# Shaping a minibinder against a bacterial cyclase

A phenylalanine stands near the start of a helix in our target, a cyclase from Acidimicrobiaceae bacterium. Two arginines follow along that helix, with hydrophobic strands and loops nearby. Every structure and every change in binding here comes from computation, not experiment.

Target: MVQRATQSIVVAAAPSAVYSVVVDFDRYCDWVSDLKRIEVIERDDDGRALEVAFRAAAFGRSTKYALRYDYSQAPESLSWHQTWGDVTETMNGSYRFTGSLEVTTIVTYDLEVALAVPVPQFIQARASSRIQRHALVELKTRVEALS

Starting 94-residue minibinder: GEEEEVDREAEEFIDAIASIAGGSSAYSPYFFDFLNPLAPYVTPAENALINSMSEREGFRLFLRILRRRLEDEDEDEDDDDAEAIREFLRVYRQ

In silico complex, binder last:
């Protein structure tokens, strides 16, 4: 079952500052909780990370997944789809960056997740919502700390 | 309301699973790995029934199924995930 959700957060920074953090994959392990390794598998002709593999781990458990990025609407939006994952069948999403003056950005996060396990839909939905909120809060915290 | 209460109970359940399984930082996509250990204890037919009910009734049935299955398993099972879930259900019920 696919769970889809949209959430937003206000970040006290210009859209370009937010975008810069989102595409700085080499620094993700500095601020994304439980992310242990990131590897840029493929870059486009402009050197941008096109496919990125992630390993998240804590306390003897780990998961791996890879996302392929679509820059066709960059820098106003960045989207991705999962190319493989060990616990998720789908983990697709997008960020959209809407500026309000030069100092504020509304970041809108669309997330689509499907698991391959027989767990009740409302539990899957609550877990997906939590991941989405947490990602937005971590992004906000990171961007605002750099400003 | 009653929907807000169910939402809070589901969040508490998820927090408890994450805490027992070892993570103060269980808010990334790897968190779904903590849900995999639940899969053997709920059949597809039971899952379909749970999803056909209201969230409150479905959540209560889900917990009852887990509790029965985990308490009925023998010690022959060498499964650290099952042990963690049993401990959670013991504490959660209080």
């Amino acid at each position: 079952m696919v769970q889809r959700a949209t959430q937003s957060i206000v970040v006290a920074a210009a859209p370009s500052a937010v975008y810069s953090v989102v595409v700085d994959f080499d620094r993700y392990c500095d601020w994304v909780s439980d992310l242990k390794r990131i590897e840029v598998i493929e870059r486009d002709d402009d050197g941008r990370a096109l496919e990125v593999a992630f390993r998240a781990a804590a306390f003897g458990r780990s998961t791996k997944y890879a996302l392929r990025y679509d820059y066709s609407q960059a820098p106003e939006s960045l989207s991705w789809h999962q190319t493989w994952g060990d616990v998720t069948e789908t983990m697709n999403g997008s960020y959209r960056f809407t500026g309000s003056l030069e100092v504020t950005t509304i970041v809108t996060y669309d997330l689509e997740v499907a698991l391959a396990v027989p767990v009740p839909q409302f539990i899957q939905a609550r877990a997906s919502s939590r991941i989405q909120r947490h990602a937005l809060v971590e992004l906000k915290t990171r961007v605002e700390a750099l400003s | 309301g009653e929907e807000e209460e169910v939402d809070r109970e589901a969040e508490e359940f998820i927090d408890a699973i994450a805490s027992i399984a070892g993570g103060s930082s269980a808010y990334s996509p790897y968190f779904f790995d903590f849900l995999n250990p639940l899969a053997p204890y709920v059949t597809p037919a039971e899952n379909a029934l749970i999803n056909s009910m209201s969230e409150r009734e479905g959540f209560r049935l889900f917990l009852r199924i887990l509790r029965r299955r985990l308490e009925d398993e023998d010690e022959d099972e060498d499964d650290d995930d099952a042990e963690a879930i049993r401990e959670f259900l013991r504490v959660y019920r209080q």

Mutations are always in the binder. Each step is compared with the reference, the best design so far.

## Step 1: F34M, I50L, F59Y

Problem: What follows from conservative swaps in helices 2, 3 and 4?

Solution: The variant underperforms in silico. Originally, F34 lies against target R61, I50 against target P120, and binder F59 against target F122 and I123. The variant cannot be placed reliably, so its contacts are unknown and no single swap can be blamed.

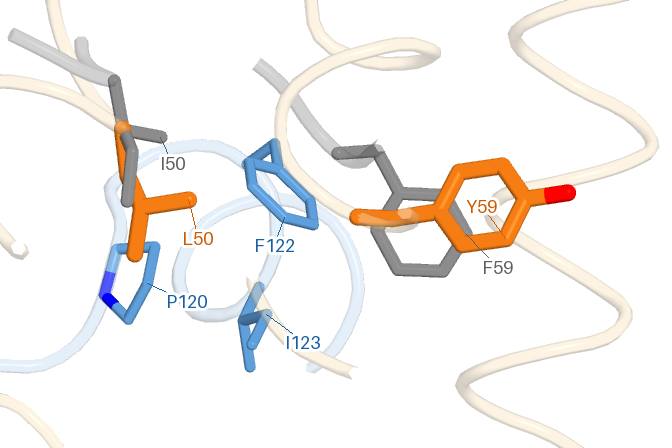
F59Y and I50L beside target P120, F122 and I123, with old side chains gray, new ones orange and target residues blue. These views use one predicted model apiece and draw its polar contacts as dashes; the text counts only contacts that most of the models share.

## Step 2: D33Q, N47W, D81E

Problem: How do mutations in helices 2, 3 and 5 fare together?

Solution: The modelled interaction gets weaker. In the reference, D33 and D81 form salt bridges with target R61, and N47 touches target P118. Losing a charge or adding tryptophan's bulk might hurt, but no dependable pose emerges to tell us.

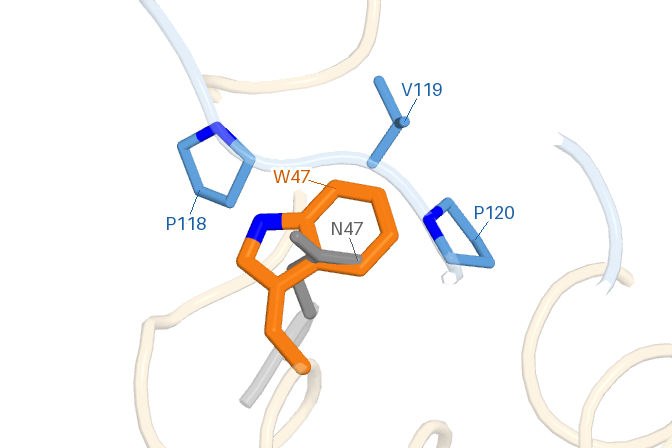
N47W with target P118, V119 and P120.

## Step 3: A10I, P37L, F62Y

Problem: What do larger side chains in helices 1, 2 and 4 do?

Solution: This design outperforms by a wide margin in silico and becomes the reference. A10 only grazed the target, whereas I10 rests against target F122 and R126. Y62 keeps the contact with target P120 and adds I123, while L37, like the proline, merely brushes target R61. Fuller hydrophobic packing plausibly helps, though the three mutations share the credit.

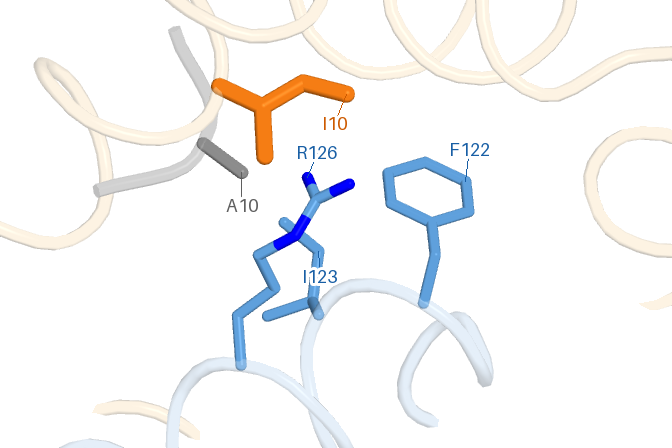
A10I with target F122, I123 and R126.

## Step 4: D80E

Problem: Does lengthening an acid in helix 5 matter?

Solution: Predicted binding holds level, and D80 stays. Aspartate skims target G60 and R61; glutamate settles against G60 but forms no salt bridge.

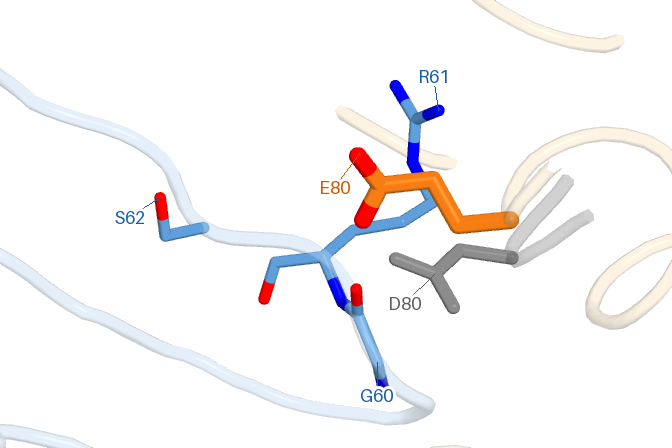
D80E with target G60, R61 and S62.

## Step 5: P44V

Problem: What happens when valine replaces a proline in helix 3?

Solution: The modelled interaction gets much weaker. P44 has no lasting contact with the target, and the variant has no trustworthy pose, so contacts cannot explain this. Proline's restricted backbone may help set the binder's shape.

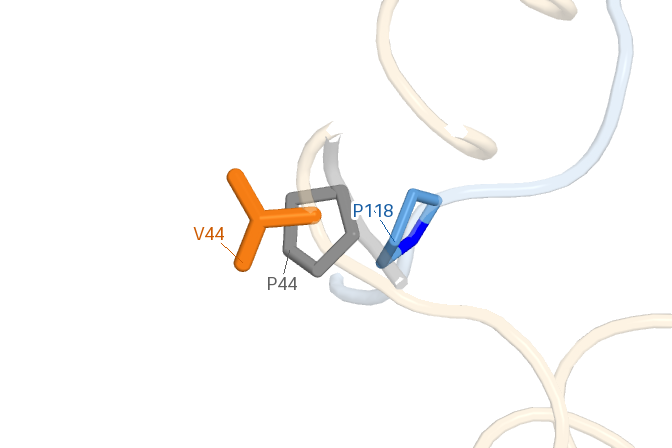
P44V, overlaid on the earlier design's pose, with target P118.

## Step 6: I10Q, S25A, F59M

Problem: Where do mutations in helix 1, a loop and helix 4 lead?

Solution: Together they underperform in silico. Q10 loses isoleucine's contact with target F122 and hardly reaches R126, whose salt bridge with binder D7 also disappears. A25 gives up serine's contact with target D34, while M59 keeps target F122 and adds I123. Lost packing at position 10 is a reasonable suspect, but is not isolated.

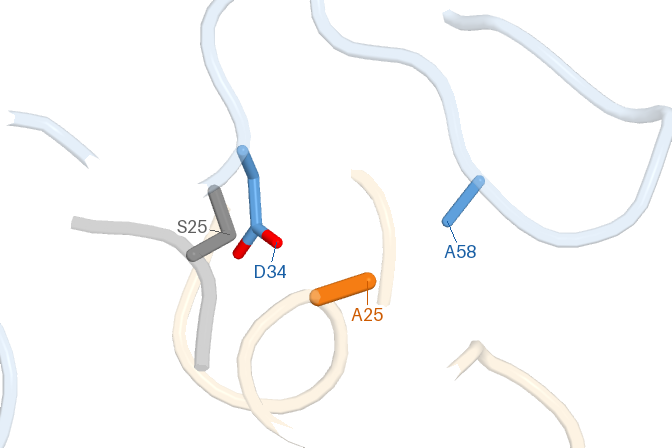
S25A with target D34 and A58, the old binder overlaid on the new pose.

## Step 7: P29T

Problem: How does threonine compare with proline in helix 2?

Solution: The modelled interaction gets stronger, making this the reference. Proline lay against target T63 and Y65. Threonine keeps Y65, adds target M91 and hydrogen-bonds to T63. Its hydroxyl and methyl groups seem suited to this partly polar, partly hydrophobic patch of strands.

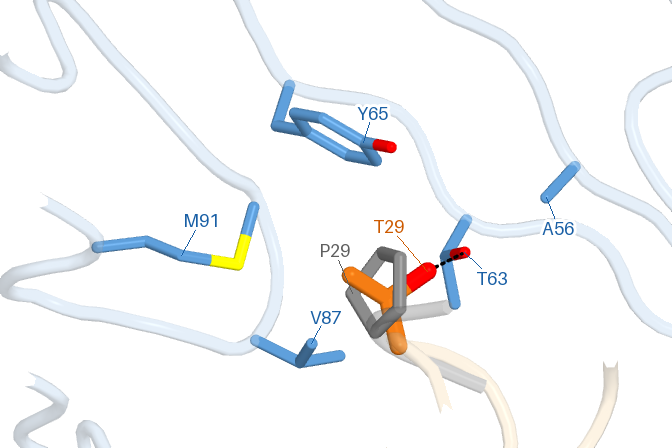
P29T with target A56, T63, Y65, V87 and M91.

## Step 8: I10W, D33I, Y62V

Problem: What comes of reshaping side chains in helices 1, 2 and 4?

Solution: The design underperforms severely in silico and cannot be positioned with confidence. The reference has I10 against target F122 and R126, D33 paired with target R61, and Y62 over target P120 and I123. Crowding, a lost charge or reduced packing could each contribute.

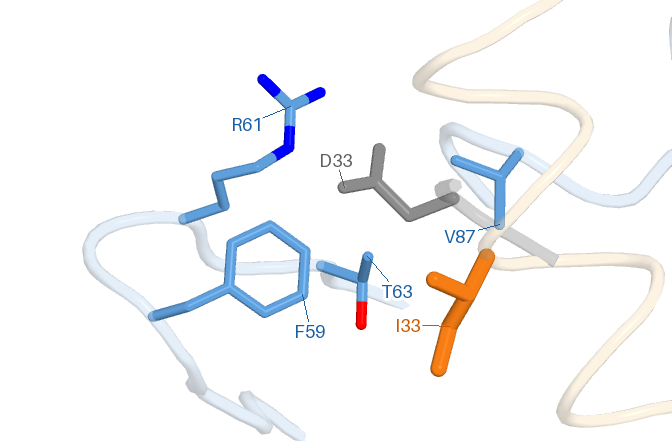
D33I, overlaid on the earlier design's pose, with target F59, R61, T63 and V87.

## Step 9: F32W

Problem: What does a larger aromatic ring do in helix 2?

Solution: Predicted binding is essentially unchanged, so F32 remains. Phenylalanine nestles among target T88, V113, L115 and I131. Tryptophan keeps these and adds target Q124, A127 and S128, while binder T29 loses its hydrogen bond. The pocket apparently accepts either ring, and more contact need not bring a gain.

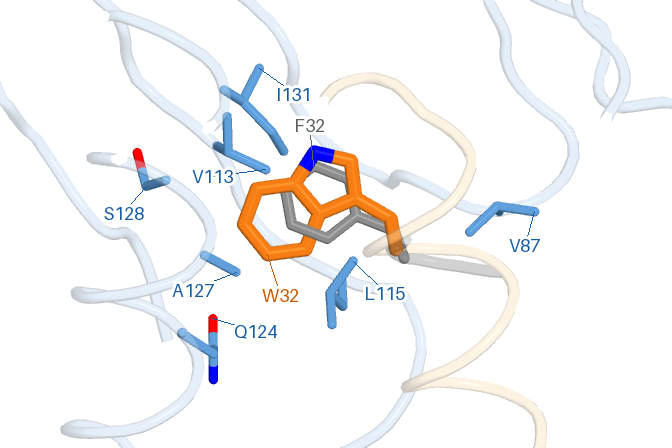
F32W with target V87, V113, L115, Q124, A127, S128 and I131.

## Step 10: S25D

Problem: What is the effect of a negative charge in the loop before helix 2?

Solution: The variant ties in silico and is set aside. Serine touches target S33 and D34; aspartate only skirts those and H134. This position seems to contribute little.

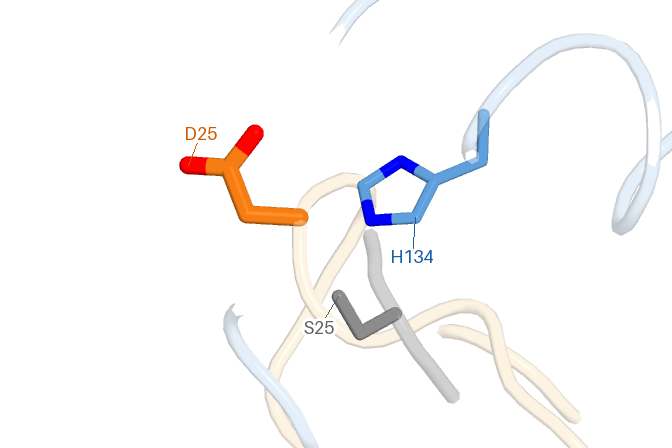
S25D with target H134, the old binder overlaid on the new pose.

## Step 11: I14A

Problem: How does shortening a side chain in helix 1 play out?

Solution: A much weaker modelled interaction results. I14 leans on target R130, whereas alanine makes no persistent contact. Arginine has a hydrocarbon stem beneath its charged tip, and isoleucine probably supplies packing there that a methyl group cannot.

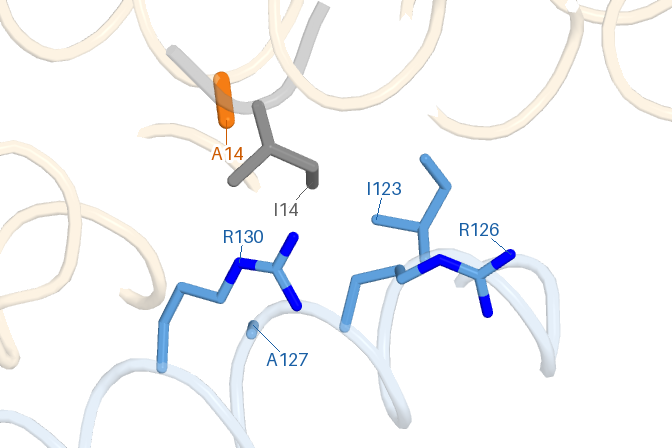
I14A with target I123, R126, A127 and R130.

## Step 12: F31I

Problem: Ring or branched chain at this position in helix 2?

Solution: Isoleucine outperforms in silico and joins the reference. Phenylalanine touched target A127; isoleucine reaches both A127 and I131, and binder F32 gains A127 too. The smaller side chain may fit the target helix more closely. Binder T29 loses its hydrogen bond to target T63, so that bond appears dispensable.

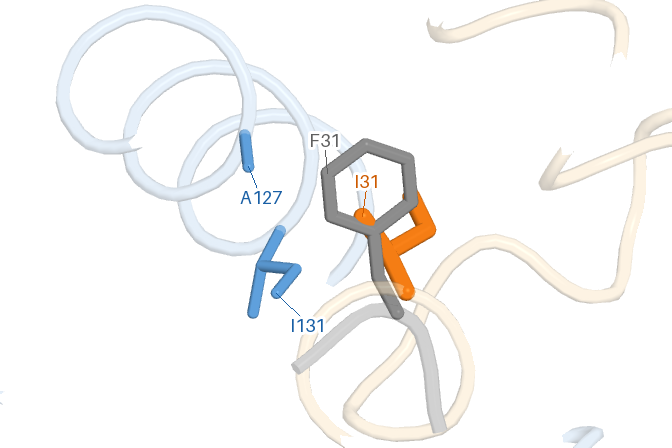
F31I with target A127 and I131.

## Step 13: D7E

Problem: Does the length of this acid in helix 1 count?

Solution: The modelled interaction is about as strong as before, and D7 is retained. Both acids form a salt bridge with target R126, whose flexible side chain presumably accommodates either.

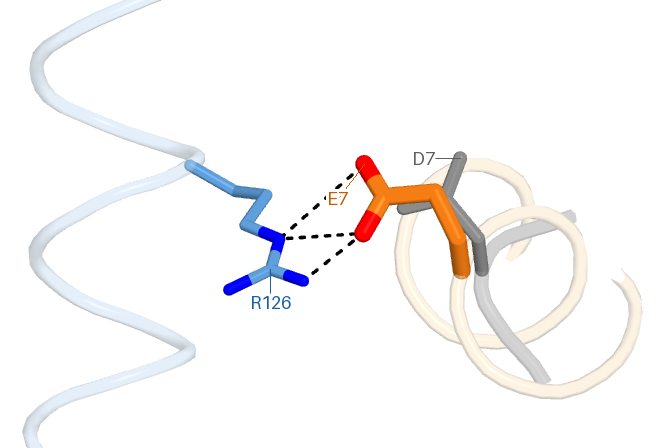
D7E with target R126.

## Step 14: Y27S

Problem: What if serine replaces a loop tyrosine?

Solution: The two perform alike in silico, leaving Y27 in place. Each touches target H134, suggesting that the ring is optional.

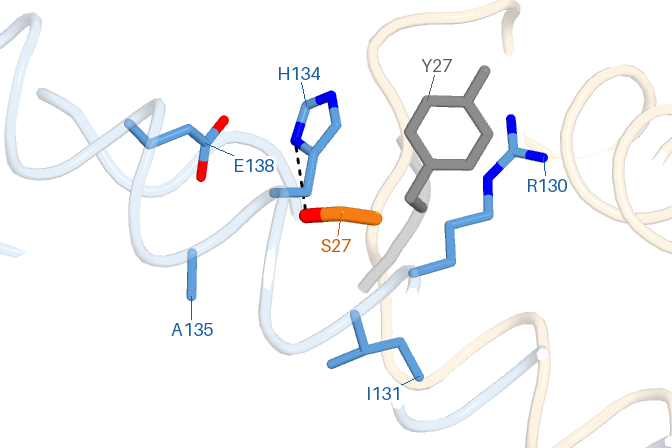
Y27S with target R130, I131, H134, A135 and E138.

## Step 15: F32K

Problem: How does lysine fare in place of a phenylalanine in helix 2?

Solution: The modelled interaction gets far weaker, and no credible pose remains. F32 sits among target T88, V113, L115, A127, S128 and I131. Since tryptophan is tolerated, the likely trouble is exchanging a ring for a charge in this largely hydrophobic pocket.

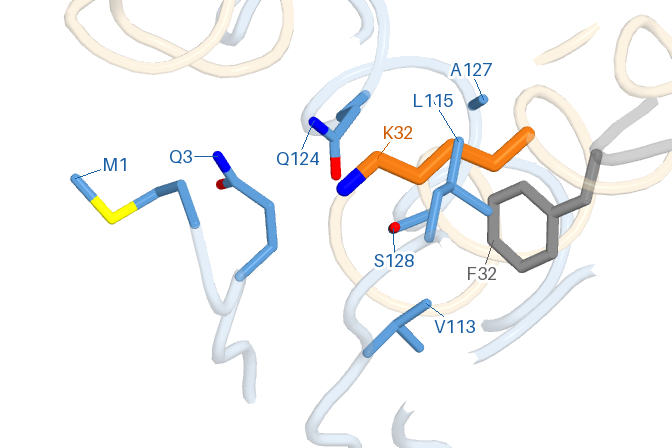
F32K, overlaid on the earlier design's pose, with target M1, Q3, V113, L115, Q124, A127 and S128.

## The final design

The best design comes from step 12 and carries A10I, P29T, F31I, P37L and F62Y. It far outperforms the start in silico, with a confidently predicted interface.

Final sequence: GEEEEVDREIEEFIDAIASIAGGSSAYSTYIFDFLNLLAPYVTPAENALINSMSEREGFRLYLRILRRRLEDEDEDEDDDDAEAIREFLRVYRQ

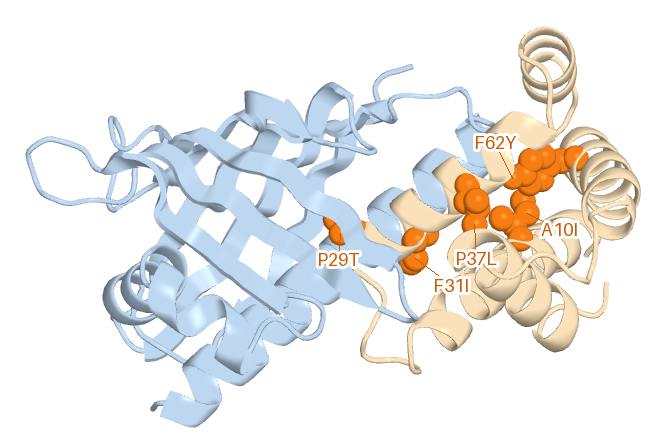
The final complex, with the target pale blue, the binder pale orange and side chains that differ from the start as orange spheres.

## What this target wants

The predictions favor an aromatic residue at binder position 32, in the pocket lined by target V113, L115 and I131. They favor isoleucine at 31 against target A127 and I131, isoleucine at 14 against target R130, and threonine at 29 beside target Y65 and M91. Binder I10 and Y62 cover the hydrophobic stretch from target P120 to I123, though their benefit appears only in combination with L37.

Acids complete the modelled interface: binder D7 and E55 pair with target R126, E11 and D15 with target R130, and D33 and D81 with target R61. Their charges are never tested singly.

Binder positions 7, 25, 27 and 80 tolerate the substitutions tried. The predictions argue against lysine at 32, alanine at 14 and valine in place of P44, even though that proline makes no steady contact with the target.